# Mutations in a nanobody designed against Ottowia 4a-hydroxytetrahydrobiopterin dehydratase

Target, 4a-hydroxytetrahydrobiopterin dehydratase from Ottowia: MSTLPGWRTTTLNAAPAIEKHWRLPGFRQAMALAQAVADLAEQLNHHPDLLVSYGHCTVRWTTHDAGGVTALDLDAARHTDALAERLGATAHTA

Starting nanobody, numbered sequentially along the chain: QVQLVESGGGLVQAEGSLRLSCLVSGDDFSIAILGWYRQAPGKQREFVARILMSGSTYYADSVRGRFTISKDNSKKTLYLQMGSLQPEDTAVYYCRLYSYGSYWGQGTQVTVSS

Folding the sequences together gives this model.
């Protein structure tokens, strides 16, 4: 597995998850990243939590049926990074 | 412009094997989600197999254990090895690339006779 820079482990509803925070110039650009990740989620038939605020987008992956992070979540994170790079987002520490 | 060209379809007897190929041009093959879909006459197009950037693979239940998806990043080619073929596998098979948009091939016919 290549490293997942900026992805950190966190807990959602007592289950482990991985999440990453992105910085973008404004709300419209943050929504564009969220929409790209939503399209990715439909392709994977696997959906993340998304939080959009002015200039920020947070993406959180987990597999609820498995009680935590699976290989699918790691793959989803890699694809998320590629989308964010294409859209000019920069990683942001929370 | 991304272009996808399927090959390897044809007529095969039940229990036989067939290997489909999909040559991709114009986009970044290595970061894409790649997949095979199929459409039987009178039915909706359905998912068959998917391979992710990491090489992780996923299959529809109806083909799990009989079909193997793989790719070769250097050749920009997606493969579907189909084994233990049954008449119910008869369909037009489409390759798909998803990266920043979704692209489809024109399809290749697979016909499985009894």
């Amino acid at each position: 597995m290549s490293t997942l820079p900026g992805w950190r482990t966190t807990t959602l509803n007592a289950a482990p998850a991985i999440e990453k925070h992105w910085r973008l110039p404004g709300f419209r650009q943050a929504m564009a990243l969220a929409q790209a990740v939503a399209d990715l989620a439909e392709q994977l038939n696997h959906h993340p939590d998304l939080l959009v605020s002015y200039g920020h987008c947070t993406v959180r992956w987990t597999t609820h049926d498995a009680g935590g992070v699976t290989a699918l979540d790691l793959d989803a994170a890699r694809h998320t990074d590629a989308l964010a790079e294409r859209l000019g987002a920069t990683a942001h520490t929370a | 412009q991304v272009q996808l060209v399927e090959s390897g379809g044809g007529l095969v007897q039940a229990e036989g094997s067939l290997r489909l190929s999909c040559l991709v041009s114009g986009d970044d093959f290595s970061i894409a989600i790649l997949g095979w879909y199929r459409q039987a006459p009178g039915k909706q197009r359905e998912f068959v197999a998917r391979i992710l950037m990491s090489g992780s693979t996923y299959y529809a239940d109806s083909v799990r254990g009989r079909f193997t998806i793989s790719k070769d990043n250097s050749k920009k080619t997606l493969y579907l090895q189909m084994g233990s073929l049954q008449p119910e596998d008869t369909a037009v098979y489409y390759c798909r690339l998803y990266s920043y948009g979704s692209y489809w091939g024109q399809g290749t016919q697979v016909t499985v006779s009894s």

All structures were computer-generated, and the effects on binding were predicted from those models rather than measured.

## Step 1. p.Leu52Tyr

Relative to the starting design, p.Leu52Tyr reduced predicted binding. Leu52, in the binder's CDR2, had rested against target Leu44 and Asp75. The variant could not be placed reliably on the target, so its contacts were unknown, although a long, rigid ring may have fitted this site less well than leucine. The starting design remained the running best.

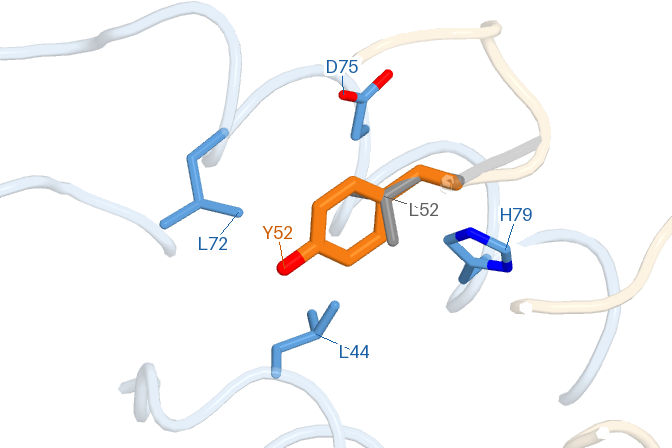
Close-up of p.Leu52Tyr laid onto the earlier design's pose, with the old side chain gray, the new one orange, and target Leu44, Leu72, Asp75 and His79 blue. Here and below, any dashes link polar atoms that lie close in one sampled model; a bond that most other predictions lack is treated as absent in the text.

## Step 2. p.Met53Phe + p.Ser54Thr + p.Tyr58His

Following p.Met53Phe + p.Ser54Thr + p.Tyr58His, the binder was predicted to bind more weakly. In CDR2, Met53 had lain against target Arg78 and His79, with a backbone hydrogen bond to the latter. Binder Ser54 had hydrogen-bonded to target Asp75, and binder Tyr58 had contacted target Leu72. No dependable arrangement emerged for the variant, and the loss could not be assigned to any one mutation. All three were dropped.

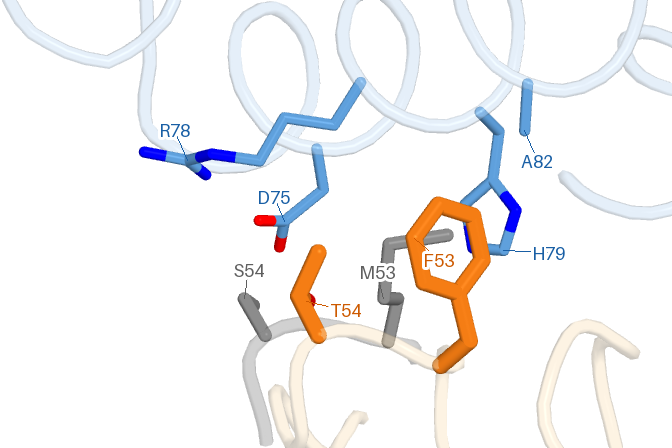
Close-up of p.Met53Phe + p.Ser54Thr with target Asp75, Arg78, His79 and Ala82.

## Step 3. p.Arg50Gln + p.Arg96Lys + p.Tyr98Leu

The predicted affinity of the p.Arg50Gln + p.Arg96Lys + p.Tyr98Leu variant increased. All three positions faced target Gln43. In CDR2, Arg50 had hydrogen-bonded to its backbone, and Gln50 also bonded to this residue. In CDR3, Lys96 preserved the hydrogen bond made by Arg96. Leu98 stayed against target Asp39 and Gln43 but gave up the tyrosine's packing and hydrogen bond with Leu40.

Elsewhere, binder framework residue Tyr37 gained a hydrogen bond to target Gln43, while binder Ile33 and Ile31 reached target Gln43 and Ala82, respectively. Smaller side chains may have let the surfaces settle together, but their separate contributions were unresolved. The variant became the running best.

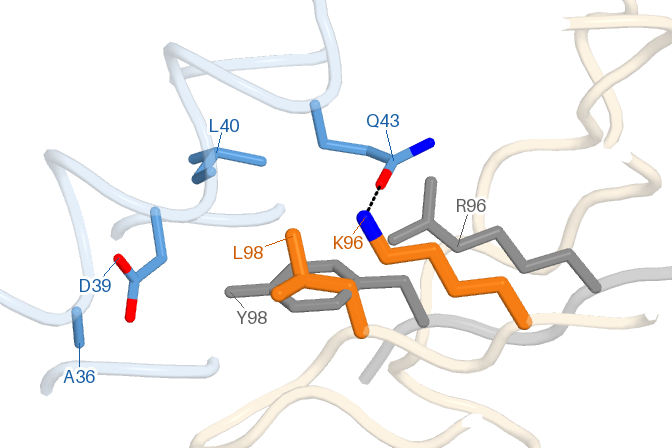
Close-up of p.Arg96Lys + p.Tyr98Leu with target Ala36, Asp39, Leu40 and Gln43.

## Step 4. p.Leu98Phe

For p.Leu98Phe, the predicted outcome was a gain of affinity. Binder Phe98 kept the leucine's contacts with target Asp39 and Gln43 and also reached Leu40, while binder Ile33 lost its contact with that same residue. The broad, nonpolar ring probably covered this stretch of helix more fully than leucine had. The mutation was carried forward.

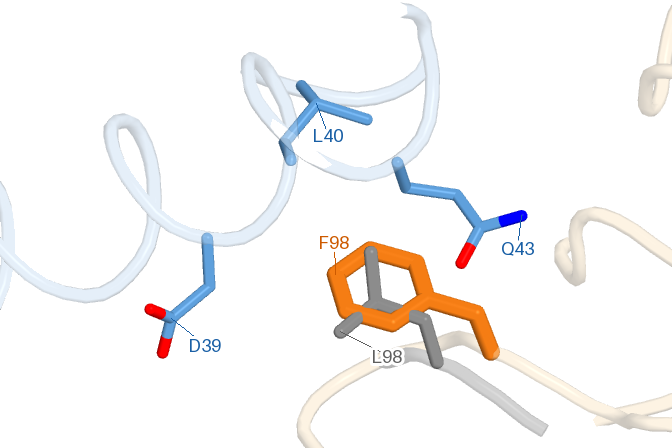
Close-up of p.Leu98Phe with target Asp39, Leu40 and Gln43.

## Step 5. p.Asp28Gln + p.Tyr100Leu

Relative to the running best, p.Asp28Gln + p.Tyr100Leu improved predicted binding. In CDR1, Asp28 had formed a salt bridge with target Arg86, whereas Gln28 hydrogen-bonded to the arginine and lay against it. In CDR3, Tyr100 had contacted target Ala36, Arg86 and Leu87, and Leu100 exchanged Ala36 for Leu83.

A leucine plausibly nestled well among the target's leucines, and the salt bridge was dispensable in this combination. Neither mutation could be credited alone, and both entered the running best.

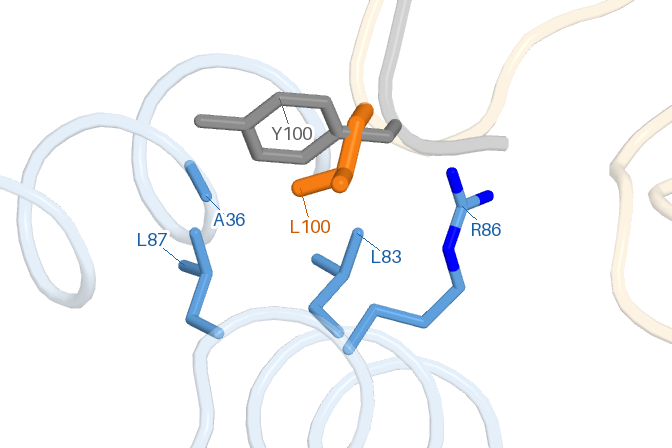
Close-up of p.Tyr100Leu with target Ala36, Leu83, Arg86 and Leu87.

## Step 6. p.Ser54Asp + p.Phe98Leu

Following p.Ser54Asp + p.Phe98Leu, the binder was expected to bind much more weakly, and its position on the target was uncertain. Binder Ser54 had hydrogen-bonded to target Asp75, and binder Phe98 had covered target Asp39, Leu40 and Gln43. Leu98 had been accommodated in step 3, so repulsion between the new aspartate and target Asp75 was the likelier cause of so large a loss, although this was not tested separately. Neither mutation was kept.

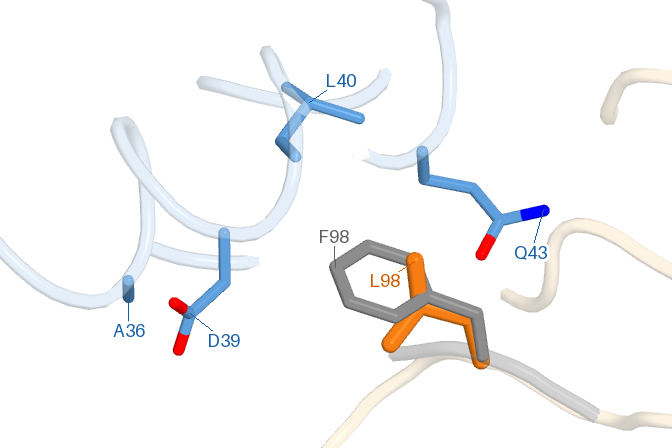
Close-up of p.Phe98Leu laid onto the earlier design's pose, with target Ala36, Asp39, Leu40 and Gln43.

## Step 7. p.Phe98Tyr

The p.Phe98Tyr variant's computed affinity decreased. Binder Tyr98 retained the ring's contacts with target Asp39, Leu40 and Gln43 and added hydrogen bonds to the backbone of Ala36 and Leu40, so the contacts alone did not explain the loss. One possibility was that these bonds did not repay the cost of removing water from the hydroxyl, since a helical backbone is already largely hydrogen-bonded to itself. Phe98 was retained.

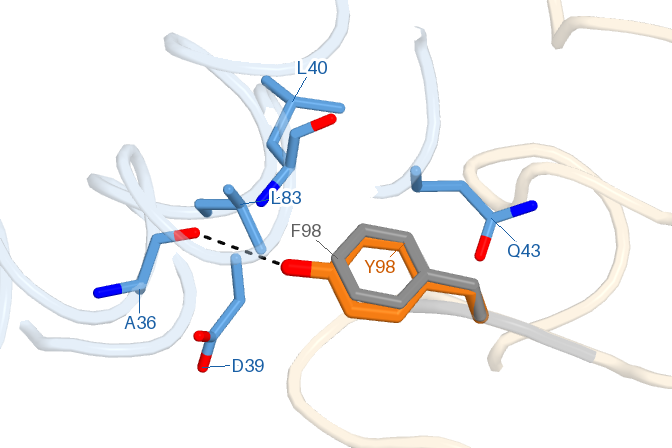
Close-up of p.Phe98Tyr with target Ala36, Asp39, Leu40, Gln43 and Leu83.

## Step 8. p.Met53Tyr + p.Ser99Asp + p.Leu100Tyr

For p.Met53Tyr + p.Ser99Asp + p.Leu100Tyr, the prediction was a large loss of affinity. Binder Tyr53 reproduced the methionine's contacts with target Arg78 and His79. In CDR3, Ser99 had only grazed target Leu83 and Arg86, whereas Asp99 formed a salt bridge with Arg86. Binder Tyr100 added target Ala36 to the leucine's contacts.

In CDR1, however, Gln28 no longer lay against target Arg86, and Ile31 lost its backbone hydrogen bond to target His79. The mutations may together have displaced this loop, outweighing the new contacts. The running best was unchanged.

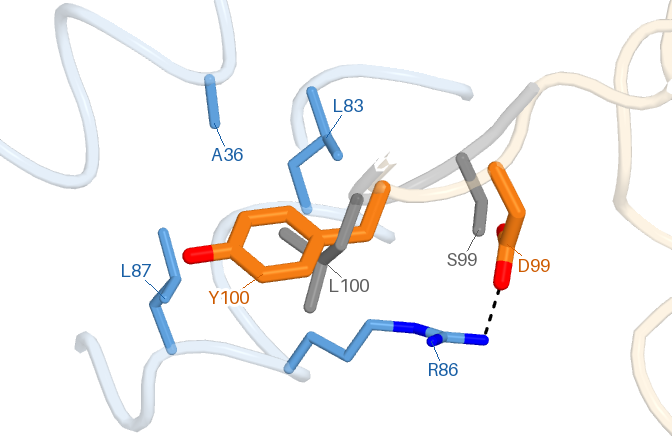
Close-up of p.Ser99Asp + p.Leu100Tyr with target Ala36, Leu83, Arg86 and Leu87.

## Step 9. p.Ile31Lys

Relative to the running best, p.Ile31Lys did essentially nothing to predicted binding. Binder Ile31 had made a backbone hydrogen bond to target His79 and contacted Ala82 and Arg86. Lys31 kept only the Ala82 contact but formed a salt bridge with target Glu85. The new charge pair appeared roughly to offset what was lost, and Ile31 stayed in place.

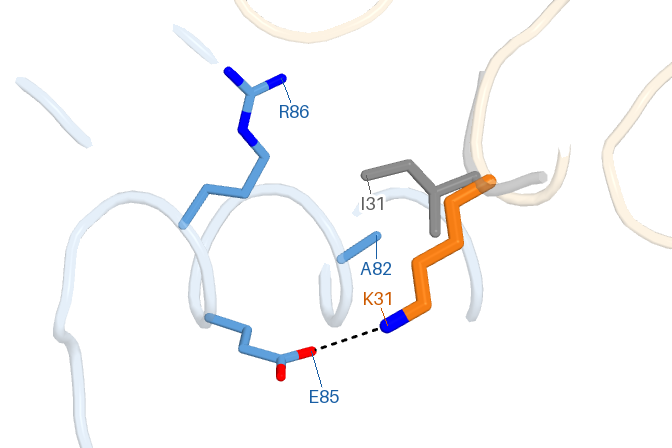
Close-up of p.Ile31Lys with target Ala82, Glu85 and Arg86.

## Step 10. p.Ile33Phe + p.Tyr58Phe + p.Phe98Thr

Following p.Ile33Phe + p.Tyr58Phe + p.Phe98Thr, modelled binding was far weaker. Ile33, in CDR1, had sat against target Gln43, Leu44 and His79, while binder Tyr58 had only brushed target Leu72 and Asp75. Binder Phe98 had spanned target Asp39, Leu40 and Gln43. The variant yielded no trustworthy complex. Crowding at position 33 and lost nonpolar surface at position 98 were both plausible causes, and the combination was discarded.

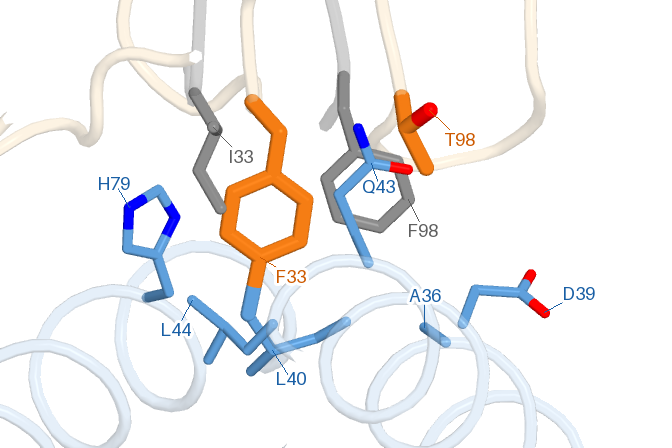
Close-up of p.Ile33Phe + p.Phe98Thr with target Ala36, Asp39, Leu40, Gln43, Leu44 and His79.

## Step 11. p.Ile33Phe

The predicted affinity of the p.Ile33Phe variant decreased sharply. The binder again could not be positioned with confidence, so this mutation alone could have accounted for the loss in step 10. Isoleucine had fitted between target Gln43 and Leu44 on one helix and His79 on another, a space that probably had no room for an aromatic ring. Ile33 was retained.

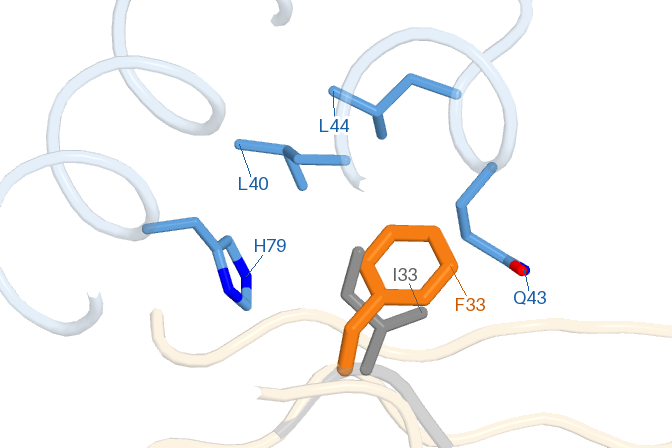
Close-up of p.Ile33Phe with target Leu40, Gln43, Leu44 and His79.

## Step 12. p.Leu52Tyr

For p.Leu52Tyr, now made in the running best from step 5, the predicted outcome was a loss of affinity. Binder Tyr52 kept the leucine's contacts with target Leu44 and Asp75 and extended to Leu72, while binder Ser54 came against target Arg78. These added contacts offered no explanation for the decline. Its recurrence in a second background nevertheless suggested that the smaller leucine suited the site better, and Leu52 was kept.

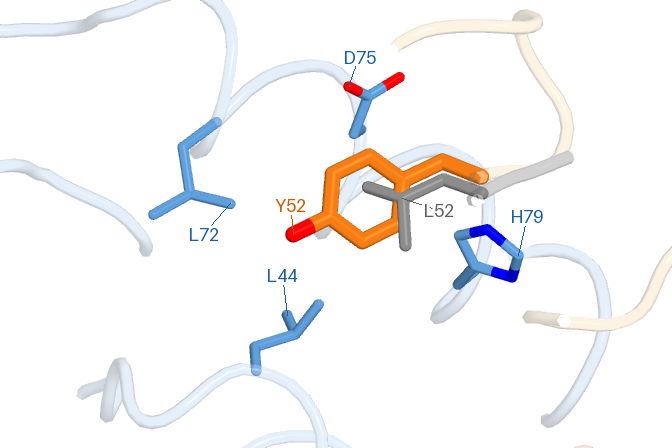
Close-up of p.Leu52Tyr with target Leu44, Leu72, Asp75 and His79.

## Step 13. p.Gln28Lys + p.Phe98Leu

Relative to the running best, p.Gln28Lys + p.Phe98Leu left predicted binding about the same. Binder Lys28 made only marginal contact with target Arg86, losing the glutamine's hydrogen bond, but neighbouring binder Asp27 gained a backbone hydrogen bond to that arginine. Binder Leu98 stayed against target Asp39 and Gln43 and lost Leu40.

Since phenylalanine had outperformed leucine in step 4, the rearrangement in CDR1 may have compensated, or the preference may have depended on the background. Neither mutation was adopted.

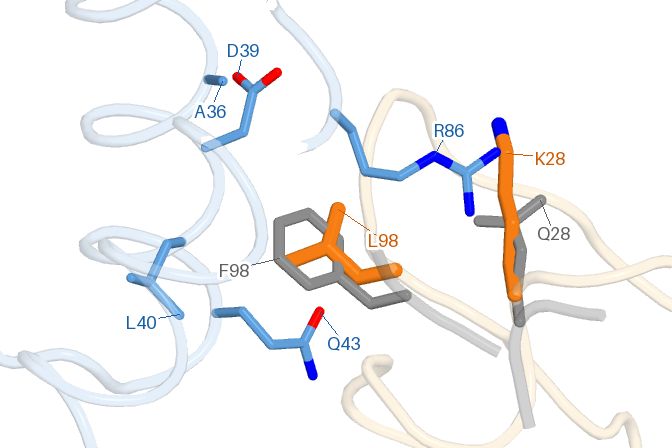
Close-up of p.Gln28Lys + p.Phe98Leu with target Ala36, Asp39, Leu40, Gln43 and Arg86.

## Step 14. p.Ile33Tyr + p.Leu52Arg + p.Ser99Gly

Following p.Ile33Tyr + p.Leu52Arg + p.Ser99Gly, the binder was predicted to bind far more weakly, with no well-defined placement on the target. Binder Ile33 and Leu52 had both rested on target Leu44, whereas binder Ser99 had been peripheral. A ring at position 33 may have caused crowding, as inferred in step 11, and Arg52 would have brought a charge to a partly nonpolar site. These effects were not separated, and the running best stood.

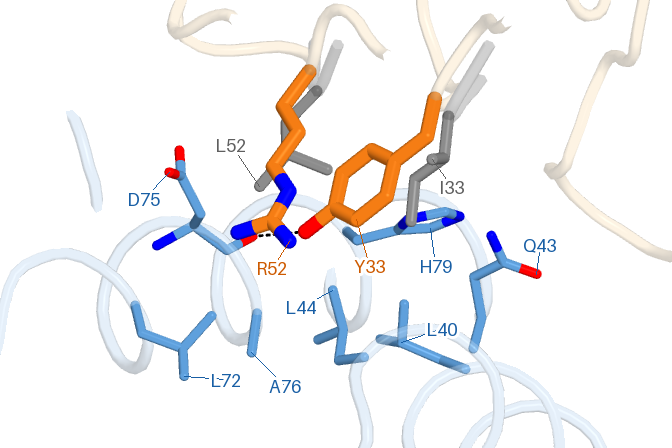
Close-up of p.Ile33Tyr + p.Leu52Arg with target Leu40, Gln43, Leu44, Leu72, Asp75, Ala76 and His79.

## Step 15. p.Met53Phe + p.Leu100Tyr

The p.Met53Phe + p.Leu100Tyr variant's expected affinity fell steeply. Binder Phe53 still lay against target Arg78 and His79 but lacked the backbone hydrogen bond to His79. Binder Tyr100 contacted only target Arg86, losing Leu83 and Leu87. As in step 8, rings at both positions accompanied a large loss, perhaps because they kept the binder from sitting closely along this helix. Either could have been responsible, and both were dropped.

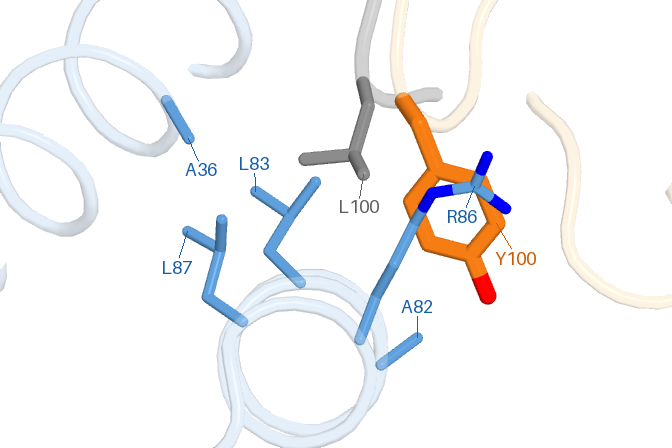
Close-up of p.Leu100Tyr with target Ala36, Ala82, Leu83, Arg86 and Leu87.

## Step 16. p.Gln50Arg + p.Ser54Thr

For p.Gln50Arg + p.Ser54Thr, the computed outcome was a large loss of affinity. Binder Arg50 scarcely reached target Gln43, and the hydrogen bonds that binder Gln50 and Tyr37 had made to it both disappeared. Binder Thr54 preserved the serine's bond to target Asp75 and added packing against Asp75 and Arg78. Disruption around Gln43 was the more evident explanation, although the threonine could not be cleared. Neither mutation was carried forward.

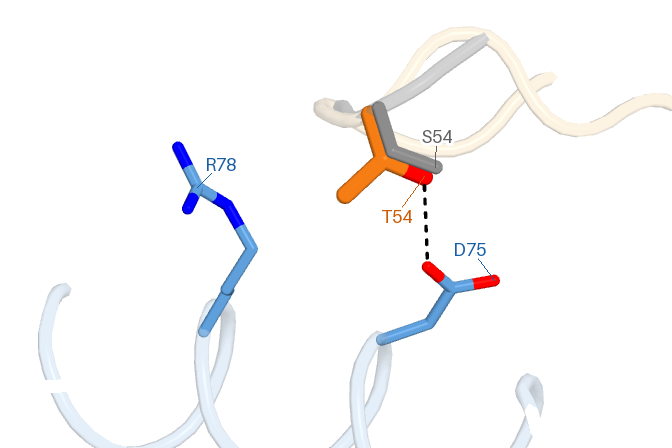
Close-up of p.Ser54Thr with target Asp75 and Arg78.

## The best design and what the target favored

The best design overall came from step 5 and differed from the start by p.Asp28Gln + p.Arg50Gln + p.Arg96Lys + p.Tyr98Phe + p.Tyr100Leu. Its interface was modelled with confidence, and its predicted binding was far stronger than that of the starting nanobody.

Final sequence: QVQLVESGGGLVQAEGSLRLSCLVSGDQFSIAILGWYRQAPGKQREFVAQILMSGSTYYADSVRGRFTISKDNSKKTLYLQMGSLQPEDTAVYYCKLFSLGSYWGQGTQVTVSS

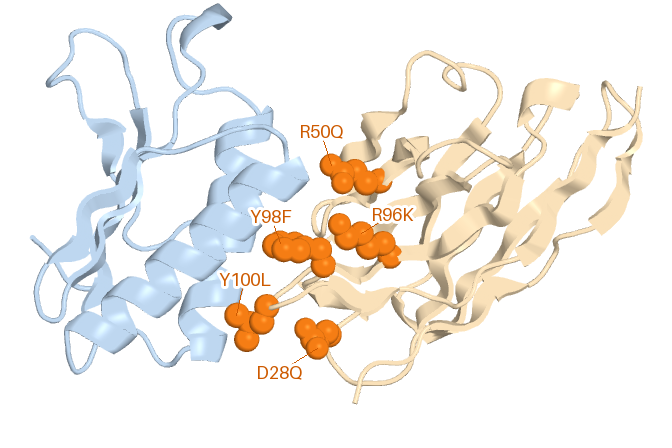
The whole final complex, with the target pale blue, the binder pale orange and the side chains that differ from the start as orange spheres.

The predictions favored compact aliphatic side chains at binder positions 33 and 52, where isoleucine and leucine met target Leu44. They favored phenylalanine at position 98, over target Asp39, Leu40 and Gln43, with leucine tolerated in one combination. The best design also placed Leu100 against target Leu83, Arg86 and Leu87 and Met53 against target Arg78 and His79, although neither position was varied alone.

The favored polar contacts were hydrogen bonds: binder Tyr37, Gln50 and Lys96 converged on target Gln43, binder Ser54 and Ser56 engaged target Asp75, and binder Gln28 met target Arg86. Binder Ile31 and Met53 added backbone bonds to target His79, though lysine served about equally well at position 31.

The predictions most clearly disfavored phenylalanine at binder position 33 and tyrosine at 52 or 98. On evidence from combinations only, they also argued against tyrosine at 33, arginine at 50 or 52, aspartate at 54, and aromatic rings at both 53 and 100. Added hydrogen bonds or salt bridges did not by themselves ensure stronger predicted binding.